The binder, an antibody Fv, covers an arginine-rich helical face and the neighboring loops of a TetR family transcriptional regulator from Actinomyces. All structures and binding outcomes here come from computation, not from measurement.

Target sequence: MERDEIIESIVSEYDLEAGFIGQLRMRRFDRAGARRISDAIRRISPEGDVFDIRMARHLYAIPILAYWQRERLPSGEQCDLDEFVDRLFEVCVHALGAP

Starting Fv: VH: EVKLHQSGAELVNPGASVKISCKAPGYTSKDSWMEWVKQRPGHGLEWIGEIHIDDSYTNYNEKFKDKATFTADTSSNTAYMQLSSLTSDDSAVYYCAKDDLQYWGQGTTVTVSS VL: DIELTQSPSSMYASLGERVTITCKASQDVGNYLNWFQQKPGKSPKTLIYHANNLADGVPSRFSGSGSGQDYSLIISSLEFEDMGIYYCLQLKYSPVTFGGGTKLELK

Co-folded model of the target and the binder:
């Protein structure tokens, strides 16, 4: 199902070598990974008031895990991370609606 | 070629601004990102940045952040790039591209008169 | 910025010859590397995307290989229409960067 595919795509981003989160722990801002995460969240299609708890866990975890790595990034990439985190909220609003 | 259509060539004065358009047919788009690239003889190709057409999220090459401004019109699936404060260094062919730079527009030549 | 070094910068080859062009990245780009061709006065035409995927409408004589920092474009049997300049680009890290090009001419 498309929802399971979206979740699997996001879970791959925790991989220590290939995932966006893993790359942050290696002190690199992975542009391709940031786009993969944003695009995966844009594919979320709410079914009325029902939302998958697995997806919810990733939506709050990703910005927190990313922000924890901020100070370790090169200064130029700290700005890239800040923009990613700020934009992630907007992507969530697009996918889920405004709070 | 048949995928992306850019606006026509521009001859402009120094200090002016120019706005280039790039229209993508929906059937060629696997995602909503549009890339912008500059090409000058002797300087190779340079990535200017990108915009997500559906929500106007932008990423700029730091080198171009004070030169280029991206906008988009979701209803027409069209992206725009405005170049400001033009100088002779801005004379180039500008390309749009989509789907991880797989599909390229035909190019828009900008000539800044001296 | 990620530097992409193409080799050779130019070459001559005969029709039917196997041609190999290389692109070395200054860092691992995770297969986010494309190859495209550009003829004088024309727009880029993508040949290979994401290291080894043949783009739509591109003849099967083109292939891509490599991983990490080292990538190759291969033309198995050169045809007259293959003359032009070949570029690699990486899109894993910002900014997206391009190789310097390889000019391929008929011998």
């Amino acid at each position: 199902m498309e929802r399971d595919e979206i979740i699997e795509s996001i879970v791959s981003e925790y991989d220590l070598e290939a995932g966006f989160i893993g790359q942050l722990r290696m002190r690199r801002f992975d542009r391709a990974g940031a786009r993969r995460i944003s695009d995966a969240i844009r594919r979320i299609s709410p079914e009325g008031d029902v939302f998958d708890i697995r997806m919810a866990r990733h939506l709050y975890a990703i910005p927190i895990l990313a922000y924890w790595q901020r100070e370790r990034l090169p200064s130029g990439e700290q700005c890239d991370l800040d923009e990613f985190v700020d934009r992630l909220f907007e992507v969530c609003v697009h996918a889920l609606g405004a709070p | 070629e048949v995928k992306l259509h850019q606006s026509g060539a521009e001859l402009v004065n120094p200090g002016a601004s120019v706005k280039i358009s790039c229209k993508a047919p929906g059937y060629t788009s696997k995602d909503s990102w549009m890339e912008w690239v500059k090409q000058r003889p002797g300087h190779g190709l340079e990535w200017i940045g990108e915009i997500h057409i559906d929500d106007s999220y932008t990423n700029y090459n730091e080198k171009f952040k004070d030169k280029a401004t991206f906008t988009a019109d979701t209803s027409s699936n069209t992206a725009y790039m405005q170049l400001s404060s033009l100088t002779s260094d801005d004379s180039a062919v500008y390309y749009c591209a989509k789907d991880d730079l797989q599909y390229w527009g035909q190019g828009t030549t900008v000539t800044v008169s001296s | 910025d990620i530097e992409l070094t193409q080799s050779p910068s130019s070459m001559y080859a005969s029709l039917g010859e196997r041609v190999t062009i290389t692109c070395k990245a200054s860092q691992d780009v995770g297969n986010y590397l494309n190859w495209f061709q550009q003829k004088p006065g024309k727009s880029p035409k993508t040949l290979i995307y994401h290291a080894n995927n043949l783009a739509d409408g591109v003849p099967s004589r083109f292939s891509g290989s490599g991983s990490g920092q080292d990538y190759s474009l291969i033309i198995s049997s050169l045809e007259f229409e293959d003359m032009g300049i070949y570029y690699c680009l990486q899109l894993k890290y910002s900014p997206v960067t391009f190789g310097g090009g390889t000019k391929l001419e008929l011998k």

Numbering runs sequentially along each chain, not by an antibody scheme. Binder residues are marked heavy-chain or light-chain; unmarked residues belong to the target.

At the start, the heavy chain faces helical Arg31, Arg35, Asp39, Arg42 and Arg87. The light chain covers Gln23, the loop from Arg28 to Asp30, and Arg31, Ala32 and Arg36. Each candidate is compared with the parent sequence, the best design so far, and its mutations carry forward only if it improves on that sequence.

## Candidate 1

Heavy-chain Asp100 to Gly removes a salt bridge with Arg35, and light-chain Leu91 to Thr changes a residue whose backbone hydrogen-bonds to Arg31. Predicted affinity is about the same, so the parent sequence stays.

Glycine makes no steady contact, threonine keeps the backbone bond, and heavy-chain Tyr57 gains contacts with Asp86 and Glu90. The lost bridge may be dispensable because other heavy-chain carboxylates also pair with Arg35.

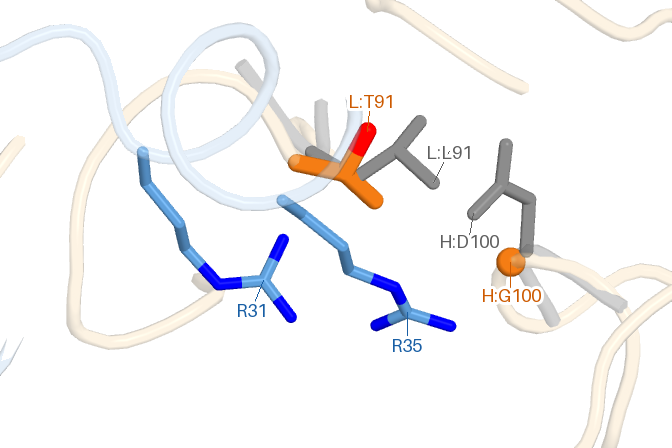
Light-chain Leu91 to Thr and heavy-chain Asp100 to Gly near Arg31 and Arg35, with old side chains gray, new ones orange and target residues blue. Throughout, dashed lines are the polar contacts of just the one model drawn; the description keeps to bonds found in a majority of the models.

## Candidate 2

The mutations are heavy-chain Asp31 to Leu and heavy-chain Asp100 to Ala. Both aspartates form salt bridges with Arg35, and the first also lies near the like-charged Asp39. The candidate is predicted to bind far more weakly.

No reliable binding mode emerges. Since candidate 1 tolerates losing heavy-chain Asp100, either heavy-chain Asp31 matters more or Arg35 cannot spare both partners.

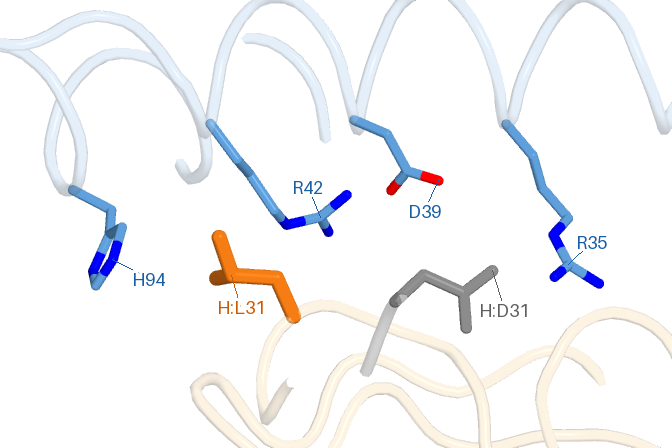
Heavy-chain Asp31 to Leu near Arg35, Asp39 and Arg42, overlaid on the parent sequence's pose.

## Candidate 3

Heavy-chain Tyr57 to Phe alters a ring resting against Arg87. Light-chain Tyr32 to Gln replaces one that lies on Ala32 and hydrogen-bonds to Arg36. Predicted affinity decreases.

Both new residues keep the packing, but the bond to Arg36 disappears. That loss is a plausible cause, although the heavy-chain mutation may contribute.

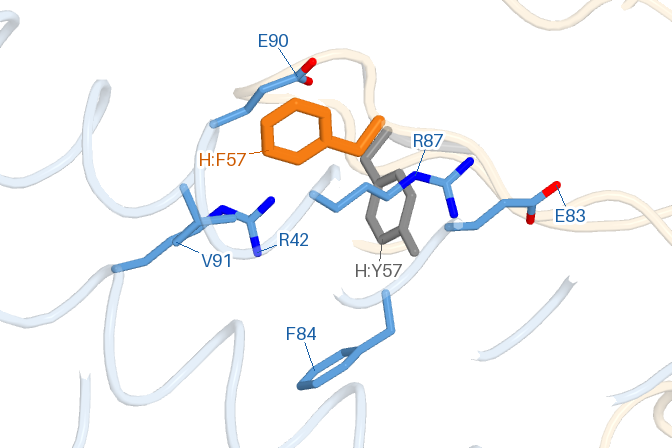
Heavy-chain Tyr57 to Phe among Arg42, Glu83, Arg87 and Glu90.

## Candidate 4

Heavy-chain Asp55 to Met removes a salt bridge with Arg42, while heavy-chain Tyr57 to Leu replaces the ring against Arg87. The pair comes out far behind in the prediction.

The Fv cannot be placed with confidence. Neither greasy side chain can balance an arginine's charge, and leaving Arg42 without its carboxylate may be the larger cost.

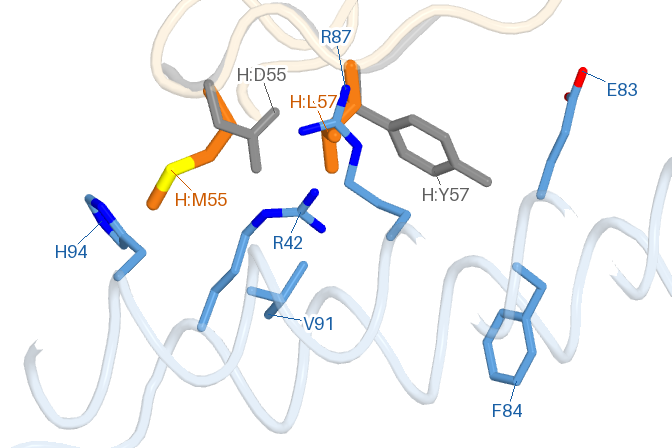
Heavy-chain Asp55 to Met and Tyr57 to Leu near Arg42 and Arg87, overlaid on the parent sequence's pose.

## Candidate 5

Heavy-chain Tyr57 to Met, at the Arg87 contact, accompanies light-chain Lys92 to Arg. The lysine lies against Gln23, pairs with Asp30 and makes backbone hydrogen bonds with Arg31 and Ala32. Predicted affinity increases, and this becomes the parent sequence.

Methionine still rests on Arg87. Arginine keeps the lysine's contacts, packs against Asp30 and hydrogen-bonds to the backbone of Glu17 and Ala18. Its broad guanidinium group, rich in hydrogen-bond donors, probably gains enough to offset the nearby positive charge of Arg36, though the mutations are not separated.

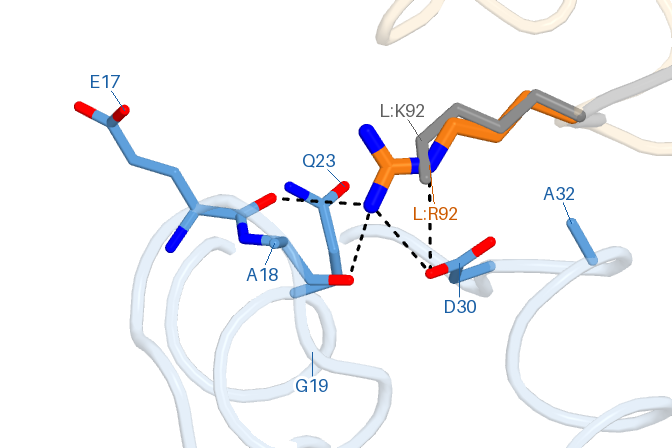
Light-chain Lys92 to Arg beside Glu17, Ala18, Gln23 and Asp30.

## Candidate 6

Heavy-chain Thr58 to Gln changes a residue that grazes Arg87, and light-chain Ser94 to Gly removes a side chain lying against Arg31. The prediction is essentially level, and neither is kept.

Glutamine finds no lasting contact and glycine only brushes Arg31, suggesting that the original side chains contribute little.

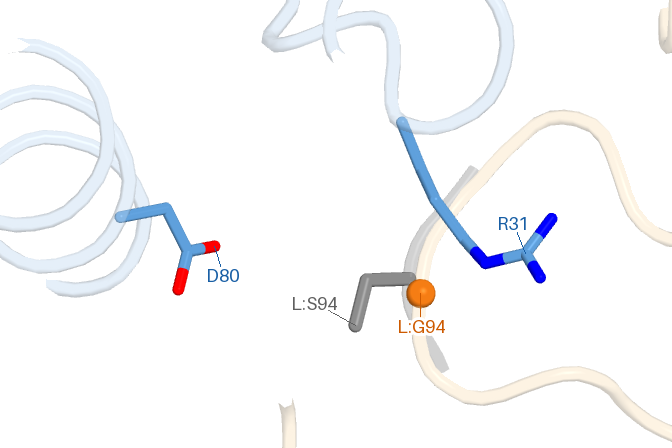
Light-chain Ser94 to Gly with Arg31 and Asp80.

## Candidate 7

This candidate combines heavy-chain Glu35 to Leu, light-chain Gly30 to Ser and light-chain Leu91 to His. The glutamate bridges Arg31 and Arg35, the glycine has no steady contact, and the leucine's backbone bonds to Arg31. It is predicted to bind more tightly, and all three mutations enter the parent sequence.

The new leucine hardly reaches Arg31, serine makes no steady contact, and histidine keeps the backbone bond. Elsewhere, heavy-chain Asp100 gains a salt bridge with Arg31, and light-chain Tyr93 and the backbone of light-chain Asp28 hydrogen-bond to Arg28. The benefit may come from this rearrangement, but no single mutation can be credited.

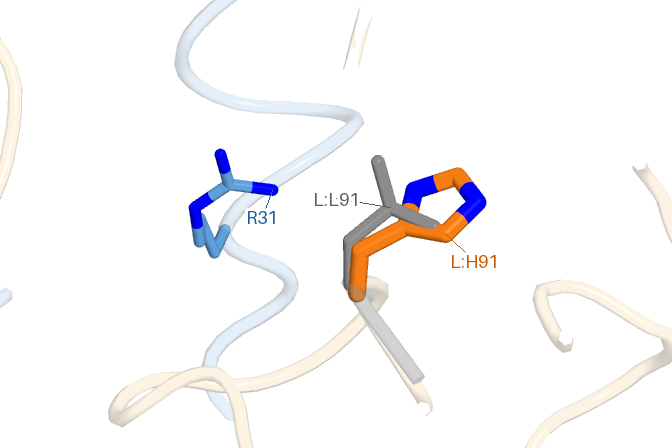
Light-chain Leu91 to His next to Arg31.

## Candidate 8

Heavy-chain Asn59 to Arg replaces a hydrogen-bond partner of Arg87. Light-chain Tyr93 to Phe takes the hydroxyl from a residue that bonds to Gln23 and Arg28 and lies along Arg28, Phe29 and Asp30. The result is far inferior by the score.

Arginine touches Phe29 instead, and phenylalanine retains only packing on Arg28 and Asp30. The backbone bonds from heavy-chain Thr58 to Arg87 and from light-chain Asp28 to Arg28 also vanish. Lost hydrogen bonds and extra positive charge facing a basic surface could both be responsible.

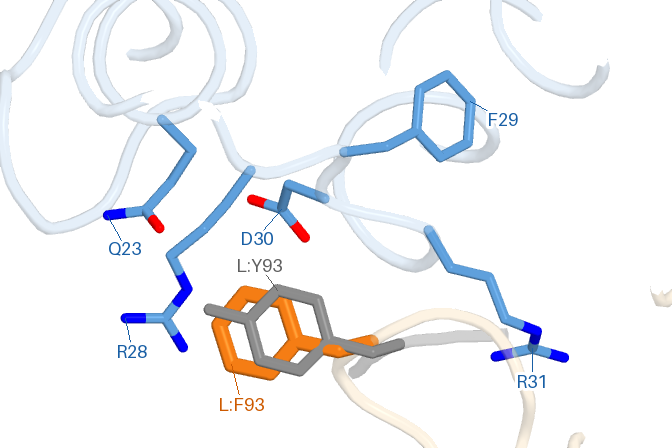
Light-chain Tyr93 to Phe against Gln23, Arg28, Phe29 and Asp30.

## Candidate 9

Heavy-chain Asp55 to Gln neutralizes the salt-bridge partner of Arg42, and light-chain His91 to Asp puts a charge on a residue bonded to Arg31 through its backbone. Predicted affinity decreases sharply.

The modelled complex has no dependable arrangement. As in candidate 4, Arg42 loses its carboxylate, so polarity alone may not suffice there. The new aspartate could also be poorly accommodated.

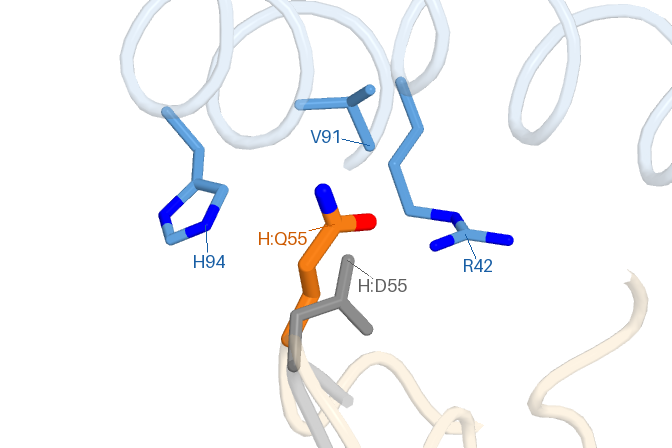
Heavy-chain Asp55 to Gln with Arg42, Val91 and His94.

## Candidate 10

The mutations are heavy-chain Thr58 to Asp and light-chain Val96 to Thr. In the current parent sequence, the threonine's backbone bonds to Arg87 and the valine sits against Arg31. This candidate falls far behind in the prediction.

Its position on the target is uncertain, so contacts offer no explanation. Valine and threonine are similar in shape, making added polarity beside Arg31 one suspect and the new negative charge another.

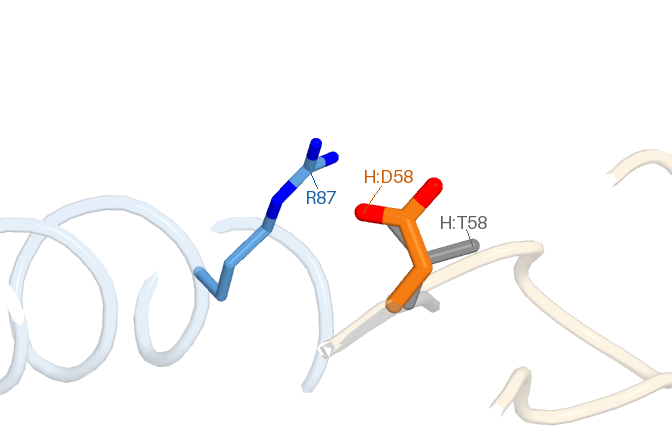
Heavy-chain Thr58 to Asp near Arg87.

## Candidate 11

Heavy-chain Ser32 to Pro changes a residue with no steady contact, and heavy-chain Met57 to Tyr restores the starting residue against Arg87. The candidate is superior by the score and becomes the parent sequence.

Proline packs against Asp39, while tyrosine lies on Arg87 and hydrogen-bonds to the Glu83 backbone. Heavy-chain Asp55 now packs on Arg42 and adds a salt bridge with Arg87, although heavy-chain Thr58 loses its backbone bond. Proline may stiffen its loop, and tyrosine offers a hydroxyl that methionine lacks; either could help.

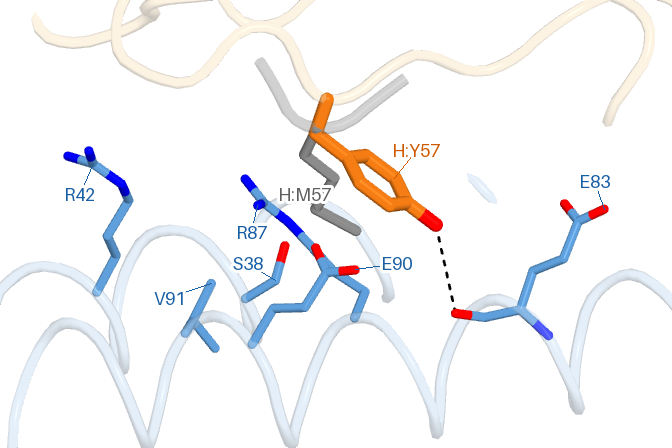
Heavy-chain Met57 to Tyr among Arg42, Glu83, Arg87 and Glu90.

## Candidate 12

Heavy-chain Asp54 to Gly removes a side chain that just brushes Arg42. Light-chain Arg92 to Lys replaces the residue reaching Glu17, Ala18, Gln23 and Asp30. Binding is predicted to be much weaker.

Glycine still brushes Arg42. Lysine holds Asp30 and the backbone bonds with Arg31 and Ala32 but loses Glu17, Ala18 and Gln23, and light-chain Gln27 no longer bonds to Arg28. The contact losses point toward the lysine, suggesting that positive charge alone is insufficient.

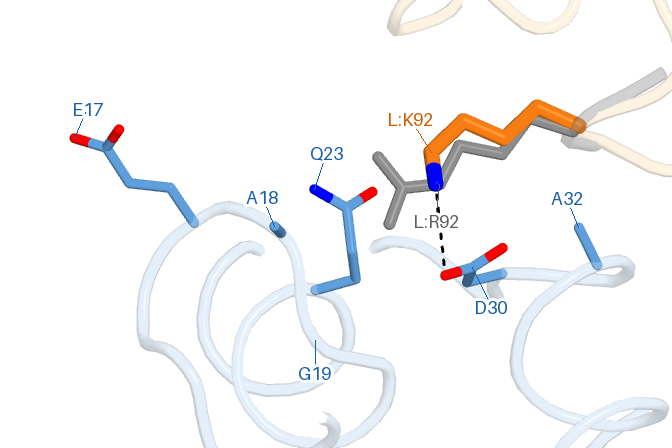
Light-chain Arg92 to Lys beside Glu17, Ala18, Gln23 and Asp30.

## Candidate 13

The same positions change differently: heavy-chain Asp54 to Phe at the fringe of Arg42, and light-chain Arg92 to Ser at the contact with Asp30 and the Glu17 loop. Predicted affinity decreases steeply.

No convincing pose is found. Serine is uncharged and probably too short to replace arginine, and the bulky phenylalanine may add its own penalty.

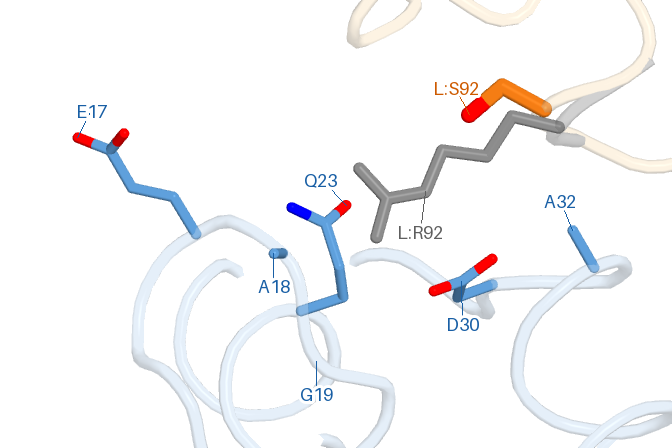
Light-chain Arg92 to Ser near Glu17, Ala18 and Asp30, overlaid on the parent sequence's pose.

## Candidate 14

Heavy-chain Pro32 to Ser and light-chain Arg92 to Lys restore starting residues. The proline touches Asp39, and the arginine links Asp30 with Glu17, Ala18 and Gln23. The prediction puts this candidate far behind.

Serine loses Asp39, and lysine gives up the same contacts as in candidate 12. Heavy-chain Glu50 and Asp55 stop packing on Arg35 and Arg42, respectively, and light-chain Gln27 loses its bond to Arg28. Both chains appear to loosen, so the cost may be shared.

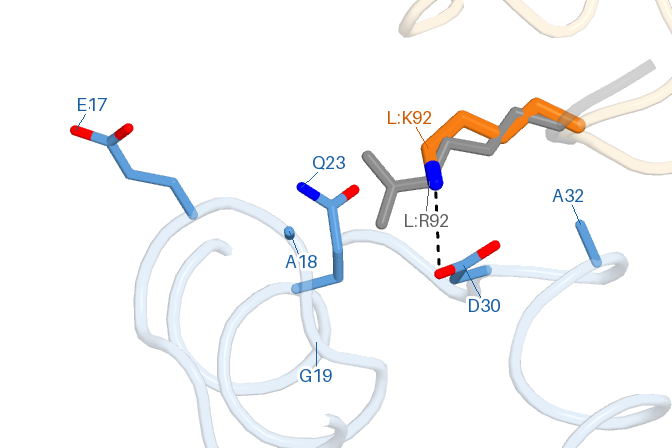
Light-chain Arg92 to Lys with Glu17, Ala18, Asp30 and Ala32.

## Candidate 15

Three heavy-chain mutations come together: Trp33 to Gly, His52 to Phe and Tyr57 to Gln. The tryptophan lies on Arg35 and bonds to Asp39, the histidine rests on Arg42, and the tyrosine contacts Arg87 and the Glu83 backbone. The Fv is predicted to bind far more weakly.

Glycine makes no steady contact, phenylalanine packs on Arg35 and Arg87 instead, and glutamine keeps only Arg87. Heavy-chain Asp55 loses Arg42, while heavy-chain Asp54 bridges Arg42 and Arg87. Removing the large indole plausibly leaves a gap that this rearrangement cannot make good.

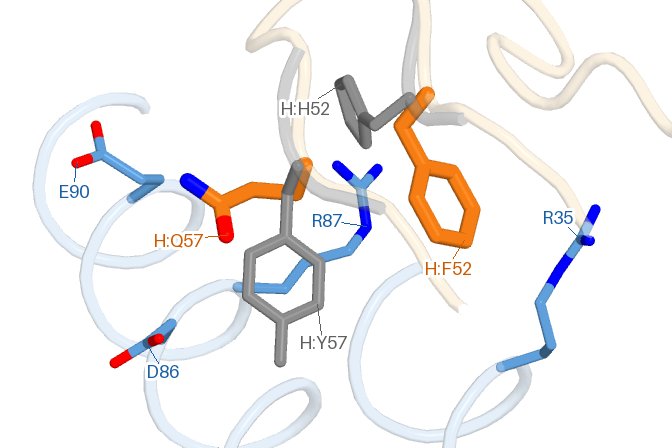
Heavy-chain Tyr57 to Gln and His52 to Phe near Arg35 and Arg87, with the parent binder overlaid on the new pose.

## Candidate 16

Heavy-chain Tyr57 to Ile replaces the ring contacting Arg87 and the Glu83 backbone. Light-chain Tyr32 to Phe alters the one touching Ala32 and bonding to Arg36. By the score, the candidate is greatly inferior.

Packing survives at both sites, but both hydrogen bonds go. Heavy-chain Asp55 loses its bridge to Arg87, while heavy-chain Thr58 regains its backbone bond there. Together with candidate 3, this suggests that the hydroxyls matter, without showing which matters more.

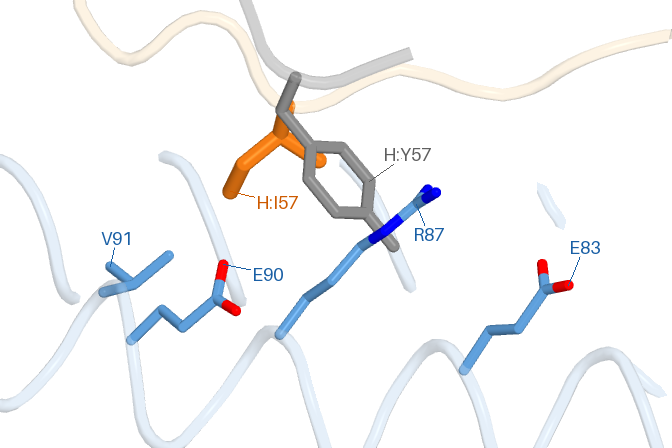
Heavy-chain Tyr57 to Ile among Glu83, Arg87, Glu90 and Val91.

## Candidate 17

Light-chain Arg92 to Lys accompanies light-chain Tyr93 to Asn. The arginine reaches Glu17, Ala18, Gln23 and Asp30; the tyrosine bonds to Gln23 and covers Arg28 through Asp30. Predicted affinity decreases greatly.

Lysine keeps the Asp30 bridge and its backbone bonds and hydrogen-bonds to Gln23, but misses Glu17 and Ala18. Asparagine bonds to Glu77 and the Phe29 backbone, while light-chain Gln27 loses its bond to Arg28. The new polar contacts apparently cannot replace the ring's coverage and the arginine's reach.

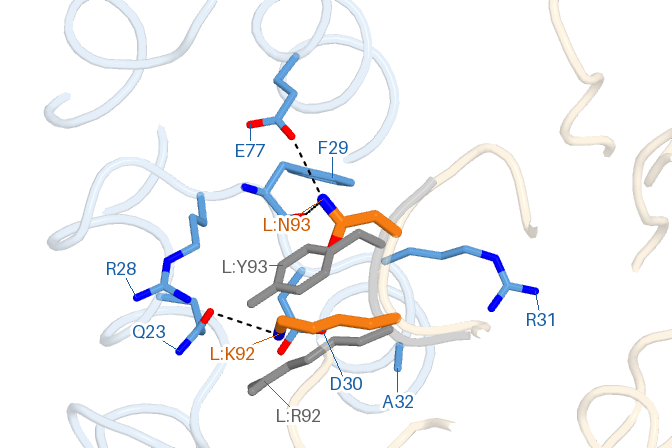
Light-chain Arg92 to Lys and Tyr93 to Asn with Gln23, Phe29, Asp30 and Glu77.

## What the predictions favor

Candidate 11 is the best design overall, with a confidently modelled interface and predicted binding far stronger than at the start. It carries heavy-chain Pro32 and Leu35 and light-chain Ser30, His91 and Arg92, with heavy-chain Tyr57 restored.

Final Fv: VH: EVKLHQSGAELVNPGASVKISCKAPGYTSKDPWMLWVKQRPGHGLEWIGEIHIDDSYTNYNEKFKDKATFTADTSSNTAYMQLSSLTSDDSAVYYCAKDDLQYWGQGTTVTVSS VL: DIELTQSPSSMYASLGERVTITCKASQDVSNYLNWFQQKPGKSPKTLIYHANNLADGVPSRFSGSGSGQDYSLIISSLEFEDMGIYYCLQHRYSPVTFGGGTKLELK

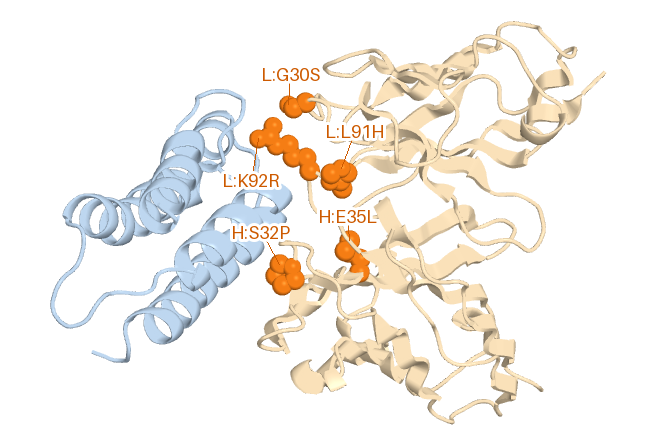
The final complex, with the target pale blue, the binder pale orange and side chains that differ from the start as orange spheres.

Every candidate combines mutations, so preferences at single positions remain inferences. On the helical face, the predictions favor well-placed carboxylates: heavy-chain Asp31, Glu50 and Asp100 around Arg35 and Arg31, and heavy-chain Asp55 between Arg42 and Arg87. Not every acid is needed, since heavy-chain Glu35 gives way to leucine in an improved design. Rings complete this patch, with heavy-chain Trp33 on Arg35, heavy-chain Pro32 on Asp39, heavy-chain His52 on Arg42 and heavy-chain Tyr57 on Arg87.

At the loops, they favor light-chain Arg92, which pairs with Asp30 and reaches the backbone of Glu17 and Ala18. Tyrosines supply both packing and hydrogen bonds, light-chain Tyr93 at Gln23 and the Arg28 loop, and light-chain Tyr32 at Ala32 and Arg36. Light-chain position 91 bonds through its backbone and accepts several uncharged side chains.

The predictions argue against neutralizing heavy-chain Asp55, stripping several acids from Arg35 without compensation, removing heavy-chain Trp33, shortening light-chain Arg92 or dropping the light-chain tyrosine hydroxyls. They also give no support to adding acids simply because this surface is basic.